# A nanobody against EthD, mutation by mutation

The nanobody covers a surface of EthD, an ethyl tert-butyl ether degradation protein from Pseudomonadota, where helix, loop and strand meet. The patch is largely hydrophobic, with a few charged side chains.

Target sequence: MEKIATGATHDDPTVTFYVIYTGGPDARFDRNWYVDHHLPLVMKSWSKYGLESVAALFRSGEQNGTQVICECNFRDMAAVHAAFDSPEAAAVMADVIHFTELMPQRLRVVPI

Starting nanobody: EVQLVESGGGLVQAGGSLRLSCVASGITVETRFLAWYRQPPGNERDWVATIHLDNTRYADSVKGRFTVSRDNAKNTLYLQMNSLEPEDTATYYCWDWFRDIWGQGTLVTVSS

Backbone model:
Amino acid sequence: MEKIATGATHDDPTVTFYVIYTGGPDARFDRNWYVDHHLPLVMKSWSKYGLESVAALFRSGEQNGTQVICECNFRDMAAVHAAFDSPEAAAVMADVIHFTELMPQRLRVVPI
Amino acid sequence: EVQLVESGGGLVQAGGSLRLSCVASGITVETRFLAWYRQPPGNERDWVATIHLDNTRYADSVKGRFTVSRDNAKNTLYLQMNSLEPEDTATYYCWDWFRDIWGQGTLVTVSS
Repeated sequence: MEKIATGATHDDPTVTFYVIYTGGPDARFDRNWYVDHHLPLVMKSWSKYGLESVAALFRSGEQNGTQVICECNFRDMAAVHAAFDSPEAAAVMADVIHFTELMPQRLRVVPI
Repeated sequence: EVQLVESGGGLVQAGGSLRLSCVASGITVETRFLAWYRQPPGNERDWVATIHLDNTRYADSVKGRFTVSRDNAKNTLYLQMNSLEPEDTATYYCWDWFRDIWGQGTLVTVSS
């Protein structure tokens, strides 16, 4: 698991946001670009808005379905909105073609 | 407040054309990851088309017949639908990936 974090802590509930890439095991996904370029771009773009960490999880094995999960931890929901509405968001999304043709799927989770 | 408002739906004969509009407020269509979806009667929503910056993508069922575009000055997303078939009958929605916000939908009915 590759993780990039700001190290921020606070007493408000954090928001975990997943970006999921689903496809066949042979679908193009450039892991080196993702880890070395995309995730740092995400942190650089959104840490000032409250993104605290990103982590990449890659599927083991050769099954169809979820191939890559990005776990994004934000300070709160307002931070999510600030990051997603930011001028930097366009460049973050535009970078996706550099590592995959799979469509990023969003998933917000609520911890128990 | 982010809002998406679709219009332009109606009754049209098979083989005809129709242009849908989605007027956005609270976001700028120029830089957002936006999509058209449709929900046929009694079915789930299906992806139709996506636009982000200069990149467009289409579902196979509409490729060559539908064109997504935008007018940045009017902050409006368009779906030009040509060579309509009865199977295109659905409520059409525009959607913003970042905010997970849907418009109210506009009904397109294609008669044989």

Every structure and binding effect described here is computed, not measured. Residues are numbered sequentially along each chain, not by an antibody scheme. All mutations are in the binder, and each variant is built on and compared with the baseline, the best design so far.

## CDR3 and the target's R106

Binder F98 rests against target F84, A89 and M93, and its backbone hydrogen-bonds to target R106, which binder D100 also touches. Is F98Y/D100L better, worse or the same for binding?

Prediction: Far worse. The binder cannot be placed reliably on EthD. The added hydroxyl may suit the nonpolar patch poorly, or an acid may be missed beside the arginine.

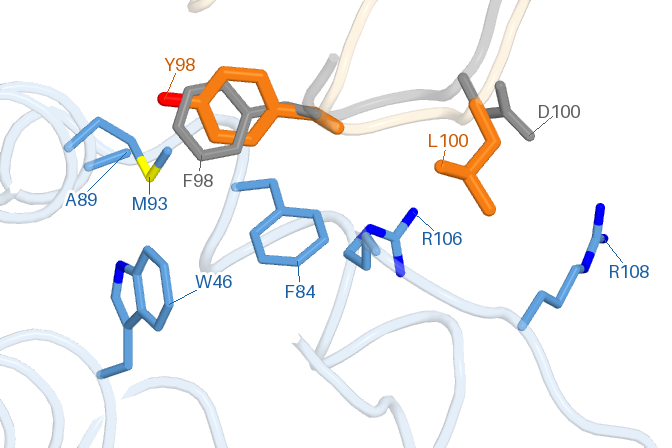
F98Y/D100L near target F84, M93 and R106, with old side chains gray, new ones orange and target residues blue. Each close-up shows one of several predicted models, with close polar atoms joined by dashes; the text follows the consensus of the predictions, so the two can differ.

F98P/D100R alters the same pair, facing the hydrophobic patch and target R106. Does the binder then bind more or less avidly?

Prediction: Much less avidly, it seems, and no dependable binding mode emerges. Proline removes the aromatic ring and constrains the backbone, while the new arginine could repel target R106.

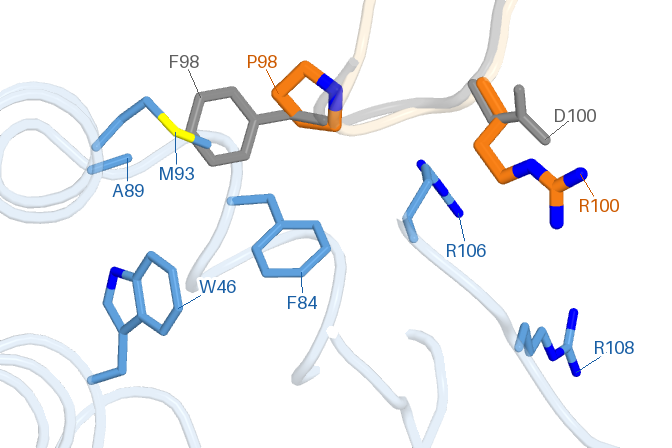
F98P/D100R overlaid on the baseline pose, with target F84, M93 and R106.

## CDR1, CDR2 and CDR3 across helix and loop

Binder R32 in CDR1 forms a salt bridge with target D85, while R57 in CDR2 only grazes target I97 and E101. Could R32D/R57L cost the binder some of its grip?

Prediction: No, the modelled grip tightens, and both mutations enter the baseline. Binder D32 has no lasting contact, but L57 lies against target E101. Binder T50 now reaches target M103, and binder H52 gains a hydrogen bond to the backbone of target A90. Better seating of CDR2 may outweigh the lost salt bridge, though either mutation could be responsible.

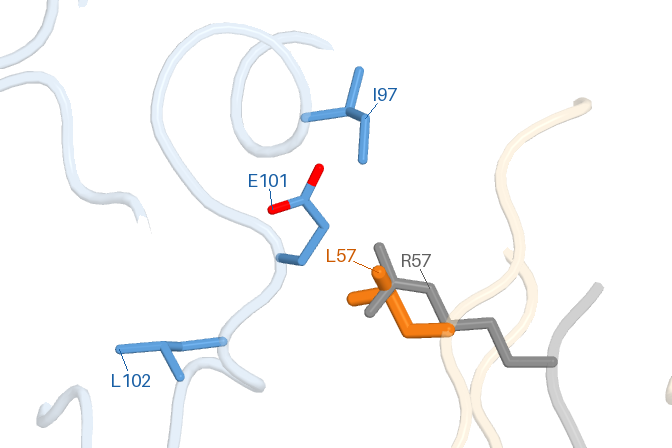
R57L beside target I97, E101 and L102.

Binder L57 now meets target E101, and binder F98 lies against target W46, F84, A89 and M93. Does L57K/F98Q strengthen binding?

Prediction: No, binding gets much weaker, and the binder's position becomes uncertain. Lysine could in principle pair with target E101, so polar glutamine among hydrophobic neighbours is the more plausible problem.

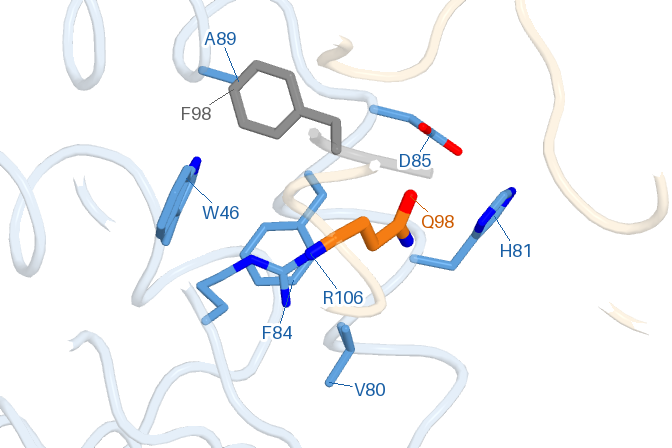
F98Q among target W46, F84, A89 and R106.

Binder T31 brushes target A90, and binder R99 makes a salt bridge with target D85. Is T31R/R99S better than the baseline, worse or the same?

Prediction: Much worse, with no trustworthy complex. Serine cannot replace the charge pairing, and a long arginine at binder position 31 may crowd the helix.

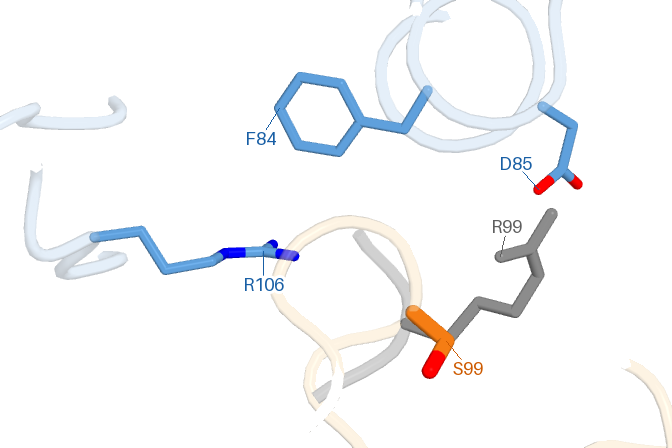
R99S near target F84, D85 and R106.

Binder F33 spans target M93, M103 and P104, while binder L57 adjoins target E101. After F33M/L57E, is binding more or less avid?

Prediction: Far less avid, apparently, and the binder finds no clear seat. Flexible methionine may fill the space less well than a flat ring, and glutamate would bring a like charge up to target E101.

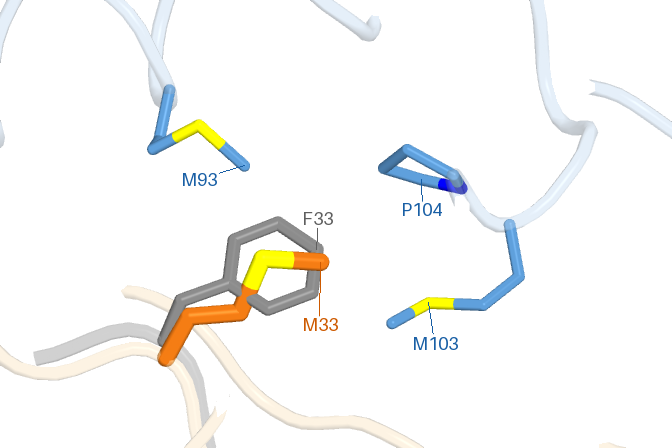
F33M with target M93, M103 and P104.

Binder L53 has only glancing contact with target A90 and A94. Binder W97 nestles among target V19, F84, M93 and R106, hydrogen-bonding to the backbone of P104 and, through its own backbone, to R106. Could L53F/W97Q loosen the grip?

Prediction: Yes, it loosens greatly, and the binder shifts. Its F53 meets target A94 and I97, but its Q97 keeps only the bond to target P104. Binder W47 leaves target M103, binder H52 trades target A90 for a bond to the M93 backbone, and binder T31 and F33 pick up target A94 and V96, respectively. These gains probably cannot replace the broad packing of tryptophan.

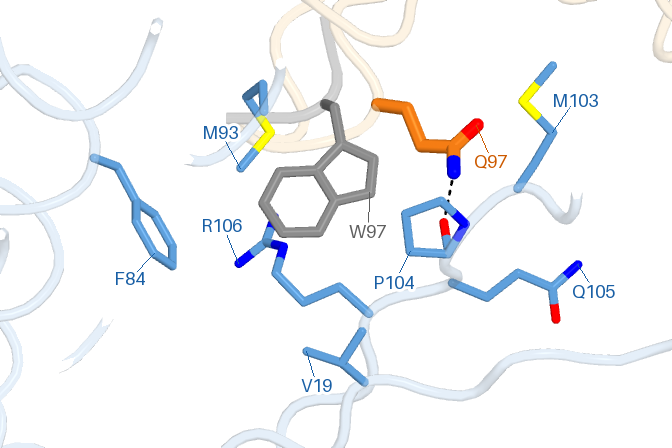
W97Q among target V19, F84, M93, P104 and R106.

Binder N55 touches target I97, and binder R99 pairs with target D85. Does N55P/R99Y make binding stronger?

Prediction: No, it becomes far weaker, leaving no credible arrangement of the two proteins. Tyrosine lacks the positive charge for the salt bridge, and proline may distort CDR2.

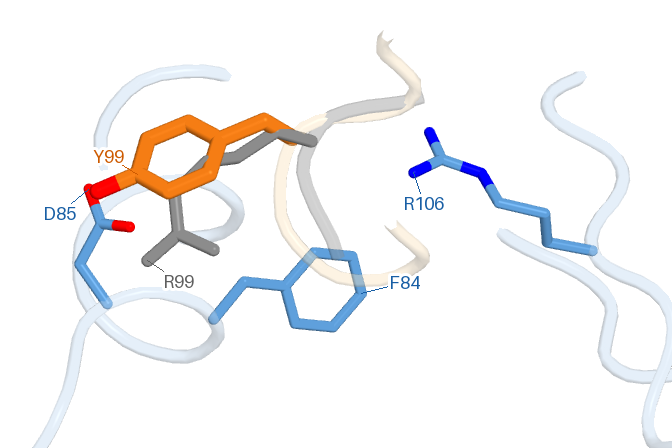
R99Y superimposed on the baseline pose, near target F84, D85 and R106.

Binder H52 lies along target A90, M93 and A94, hydrogen-bonding to the backbone of both alanines. Binder F98 occupies the patch around target F84. Does H52K/F98V leave binding better, worse or the same?

Prediction: Far worse, and the new contacts cannot be assigned. Lysine may not reproduce the compact hydrogen-bonding geometry of histidine, and valine covers less surface than phenylalanine.

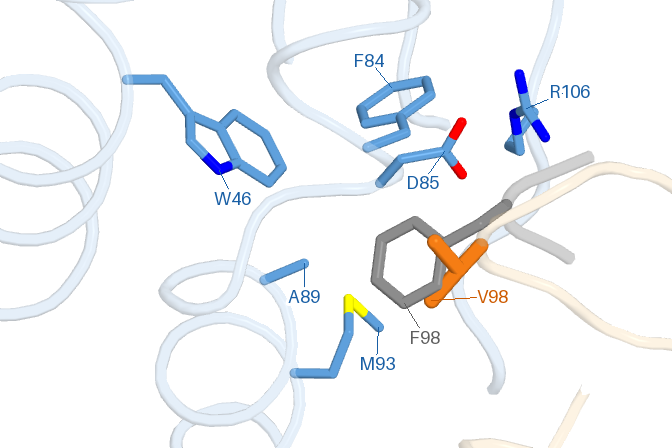
F98V, from H52K/F98V, with target W46, F84, A89 and M93.

Binder A35 just reaches target M103, and binder F98 contacts target W46, F84, A89 and M93. After A35Q/F98V, does the nanobody bind more or less avidly?

Prediction: Much less avidly, it appears, again without a reliable placement. The repeated F98V is a natural suspect, although glutamine may also be too large for binder position 35.

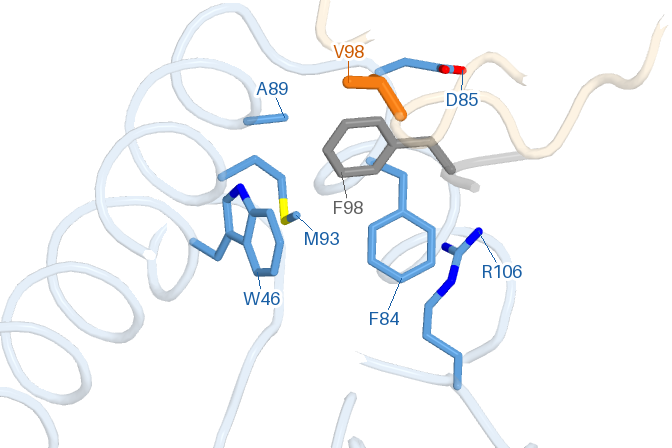
F98V, from A35Q/F98V, near target F84, M93 and R106.

## Around the target's I97 and its charged residues

Binder N55 leans on target I97, and binder D100 on target R106. Could N55H/D100E cost some grip?

Prediction: Yes, a great deal. Binder H55 still touches target I97, and binder E100 keeps its contact with target R106 and even adds a salt bridge, while binder W95 loses that arginine. These contacts do not readily explain so large a drop.

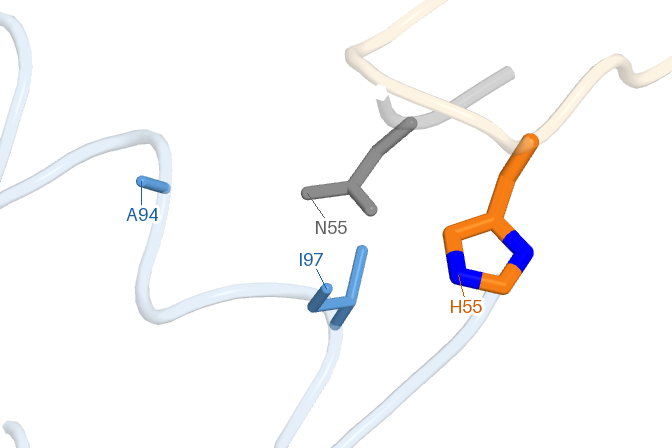
N55H beside target A94 and I97.

Binder L57 sits against target E101, and binder R99 bridges to target D85. Does L57V/R99K strengthen binding?

Prediction: No, binding stays about the same, and the baseline is kept. Binder V57 and K99 preserve those interactions, although binder T50 loses target M103. Keeping a nonpolar side chain at one position and a positive charge at the other seems to suffice.

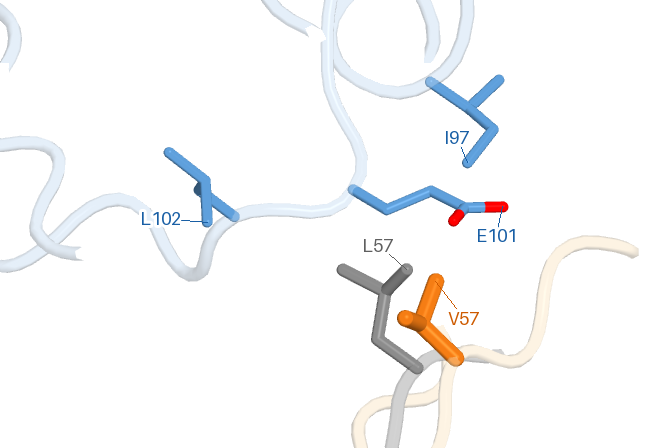
L57V near target I97, E101 and L102.

Binder F33 covers target M93, M103 and P104, and binder L57 contacts target E101. Is F33Y/L57M better, worse or the same as the baseline?

Prediction: Better, and both mutations are carried forward. Binder Y33 keeps the same partners, while binder M57 reaches target I97 as well as E101. The longer methionine may add useful packing while tyrosine preserves the ring, but their contributions cannot be separated.

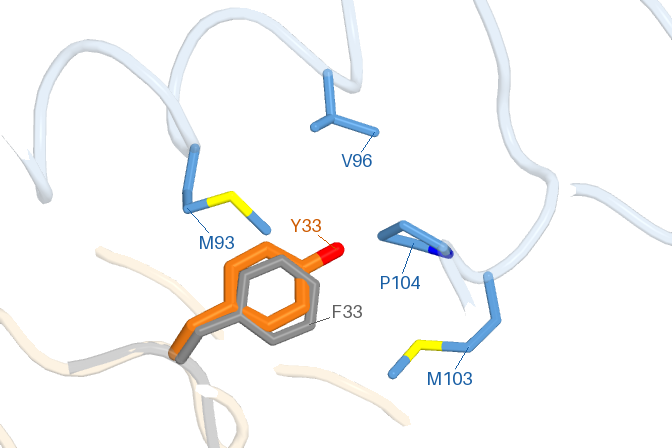
F33Y with target M93, V96, M103 and P104.

## The rings around the target's M93

Binder Y33 rests on target M93, M103 and P104, and binder F98 on target F84, A89 and M93. After Y33T/F98I, is EthD bound more or less avidly?

Prediction: Far less avidly, it seems, with no well-defined complex. Two rings flanking target M93 give way to smaller, branched side chains, which probably leave gaps.

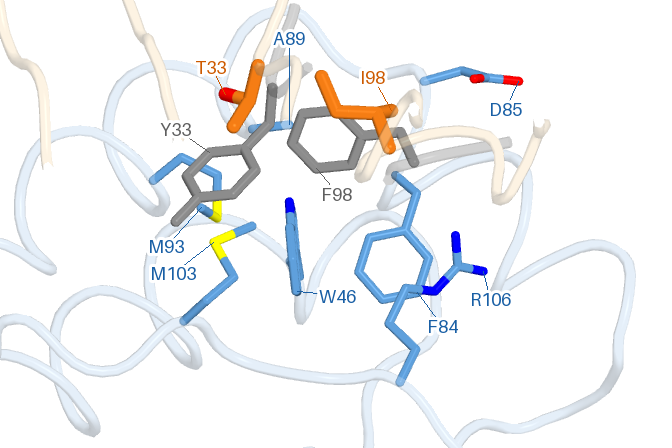
Y33T/F98I among target F84, A89, M93 and M103.

Binder W97 contacts target F17, V19, F84, M93, P104 and R106, while binder R99 holds target D85. Could W97L/R99P weaken the grip?

Prediction: Yes, severely, and where the binder sits is unclear. Leucine has neither the breadth nor the hydrogen-bond donor of the tryptophan ring, and proline removes the charge and may bend CDR3. Any of these could contribute.

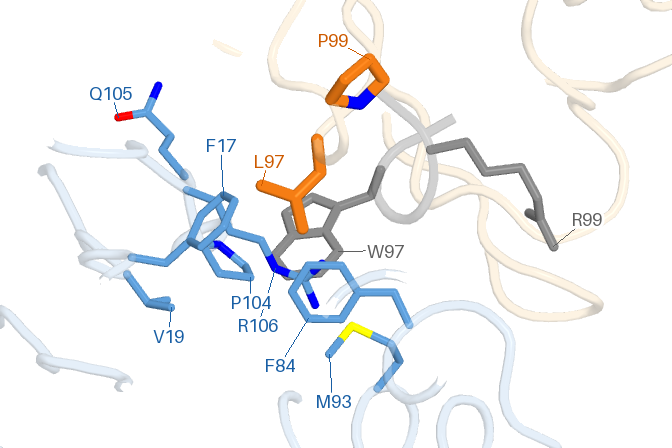
W97L/R99P near target F17, V19, F84, P104 and R106.

Binder Y33 and F98 share target M93, the first also reaching the target loop and the second target F84 and A89. Does Y33N/F98V strengthen binding?

Prediction: No, binding weakens sharply, and no convincing pose is found. Small, polar asparagine and short valine presumably cannot cover the nonpolar surface as the rings do.

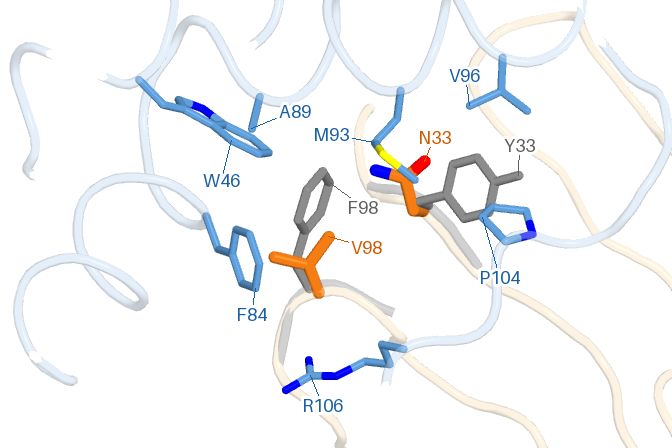
Y33N/F98V overlaid on the baseline pose, with target F84, M93 and P104.

Binder M57 touches target I97 and E101, and binder F98 packs against target F84, A89 and M93. Is M57L/F98D better, worse or the same for binding?

Prediction: Much worse, with the binding mode unresolved. Leucine serves at position 57 in an earlier baseline, so the likelier cause is a charged aspartate facing the hydrophobic patch.

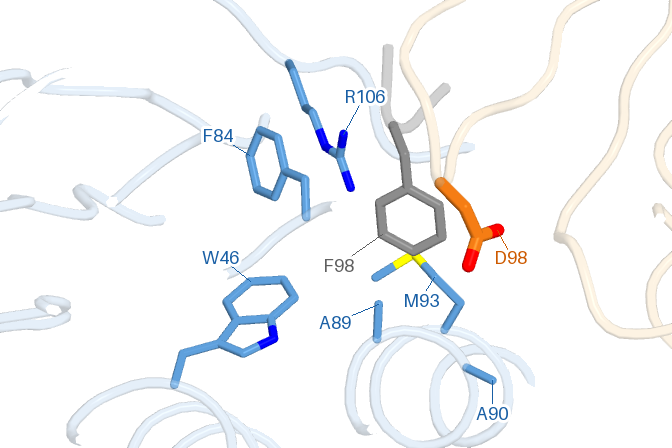
F98D among target W46, F84, A89 and M93.

## The whole interface

The best design carries R32D/F33Y/R57M relative to the start. It is predicted to bind far better than the starting nanobody, and its modelled interface is moderately confident.

Final sequence: EVQLVESGGGLVQAGGSLRLSCVASGITVETDYLAWYRQPPGNERDWVATIHLDNTMYADSVKGRFTVSRDNAKNTLYLQMNSLEPEDTATYYCWDWFRDIWGQGTLVTVSS

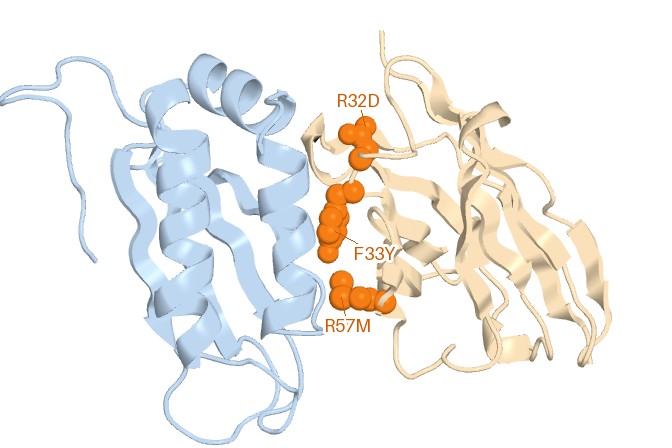
The final complex, with EthD pale blue, the binder pale orange and the R32D/F33Y/R57M side chains as orange spheres.

What does EthD want from a binder? The predictions favor three aromatic side chains around target M93: phenylalanine or tyrosine at binder position 33, tryptophan at 97 and phenylalanine at 98. The last two also hydrogen-bond to target R106 through their backbones. Every variant that replaces F98 fares far worse, even with tyrosine, although mutations always come in pairs and the role of any one position is an inference.

Around this core, the predictions favor binder H52 against the helix backbone, arginine or lysine at 99 for target D85, and a nonpolar residue at 57 beside target I97 and E101, with methionine in the best design. Binder N55 and D100 are best left in place, whereas the salt bridge from binder position 32 appears dispensable. The predictions argue against shrinking the rings, putting polar or charged groups into the hydrophobic patch, adding proline to the contacting loops, or assuming that an extra salt bridge means tighter binding.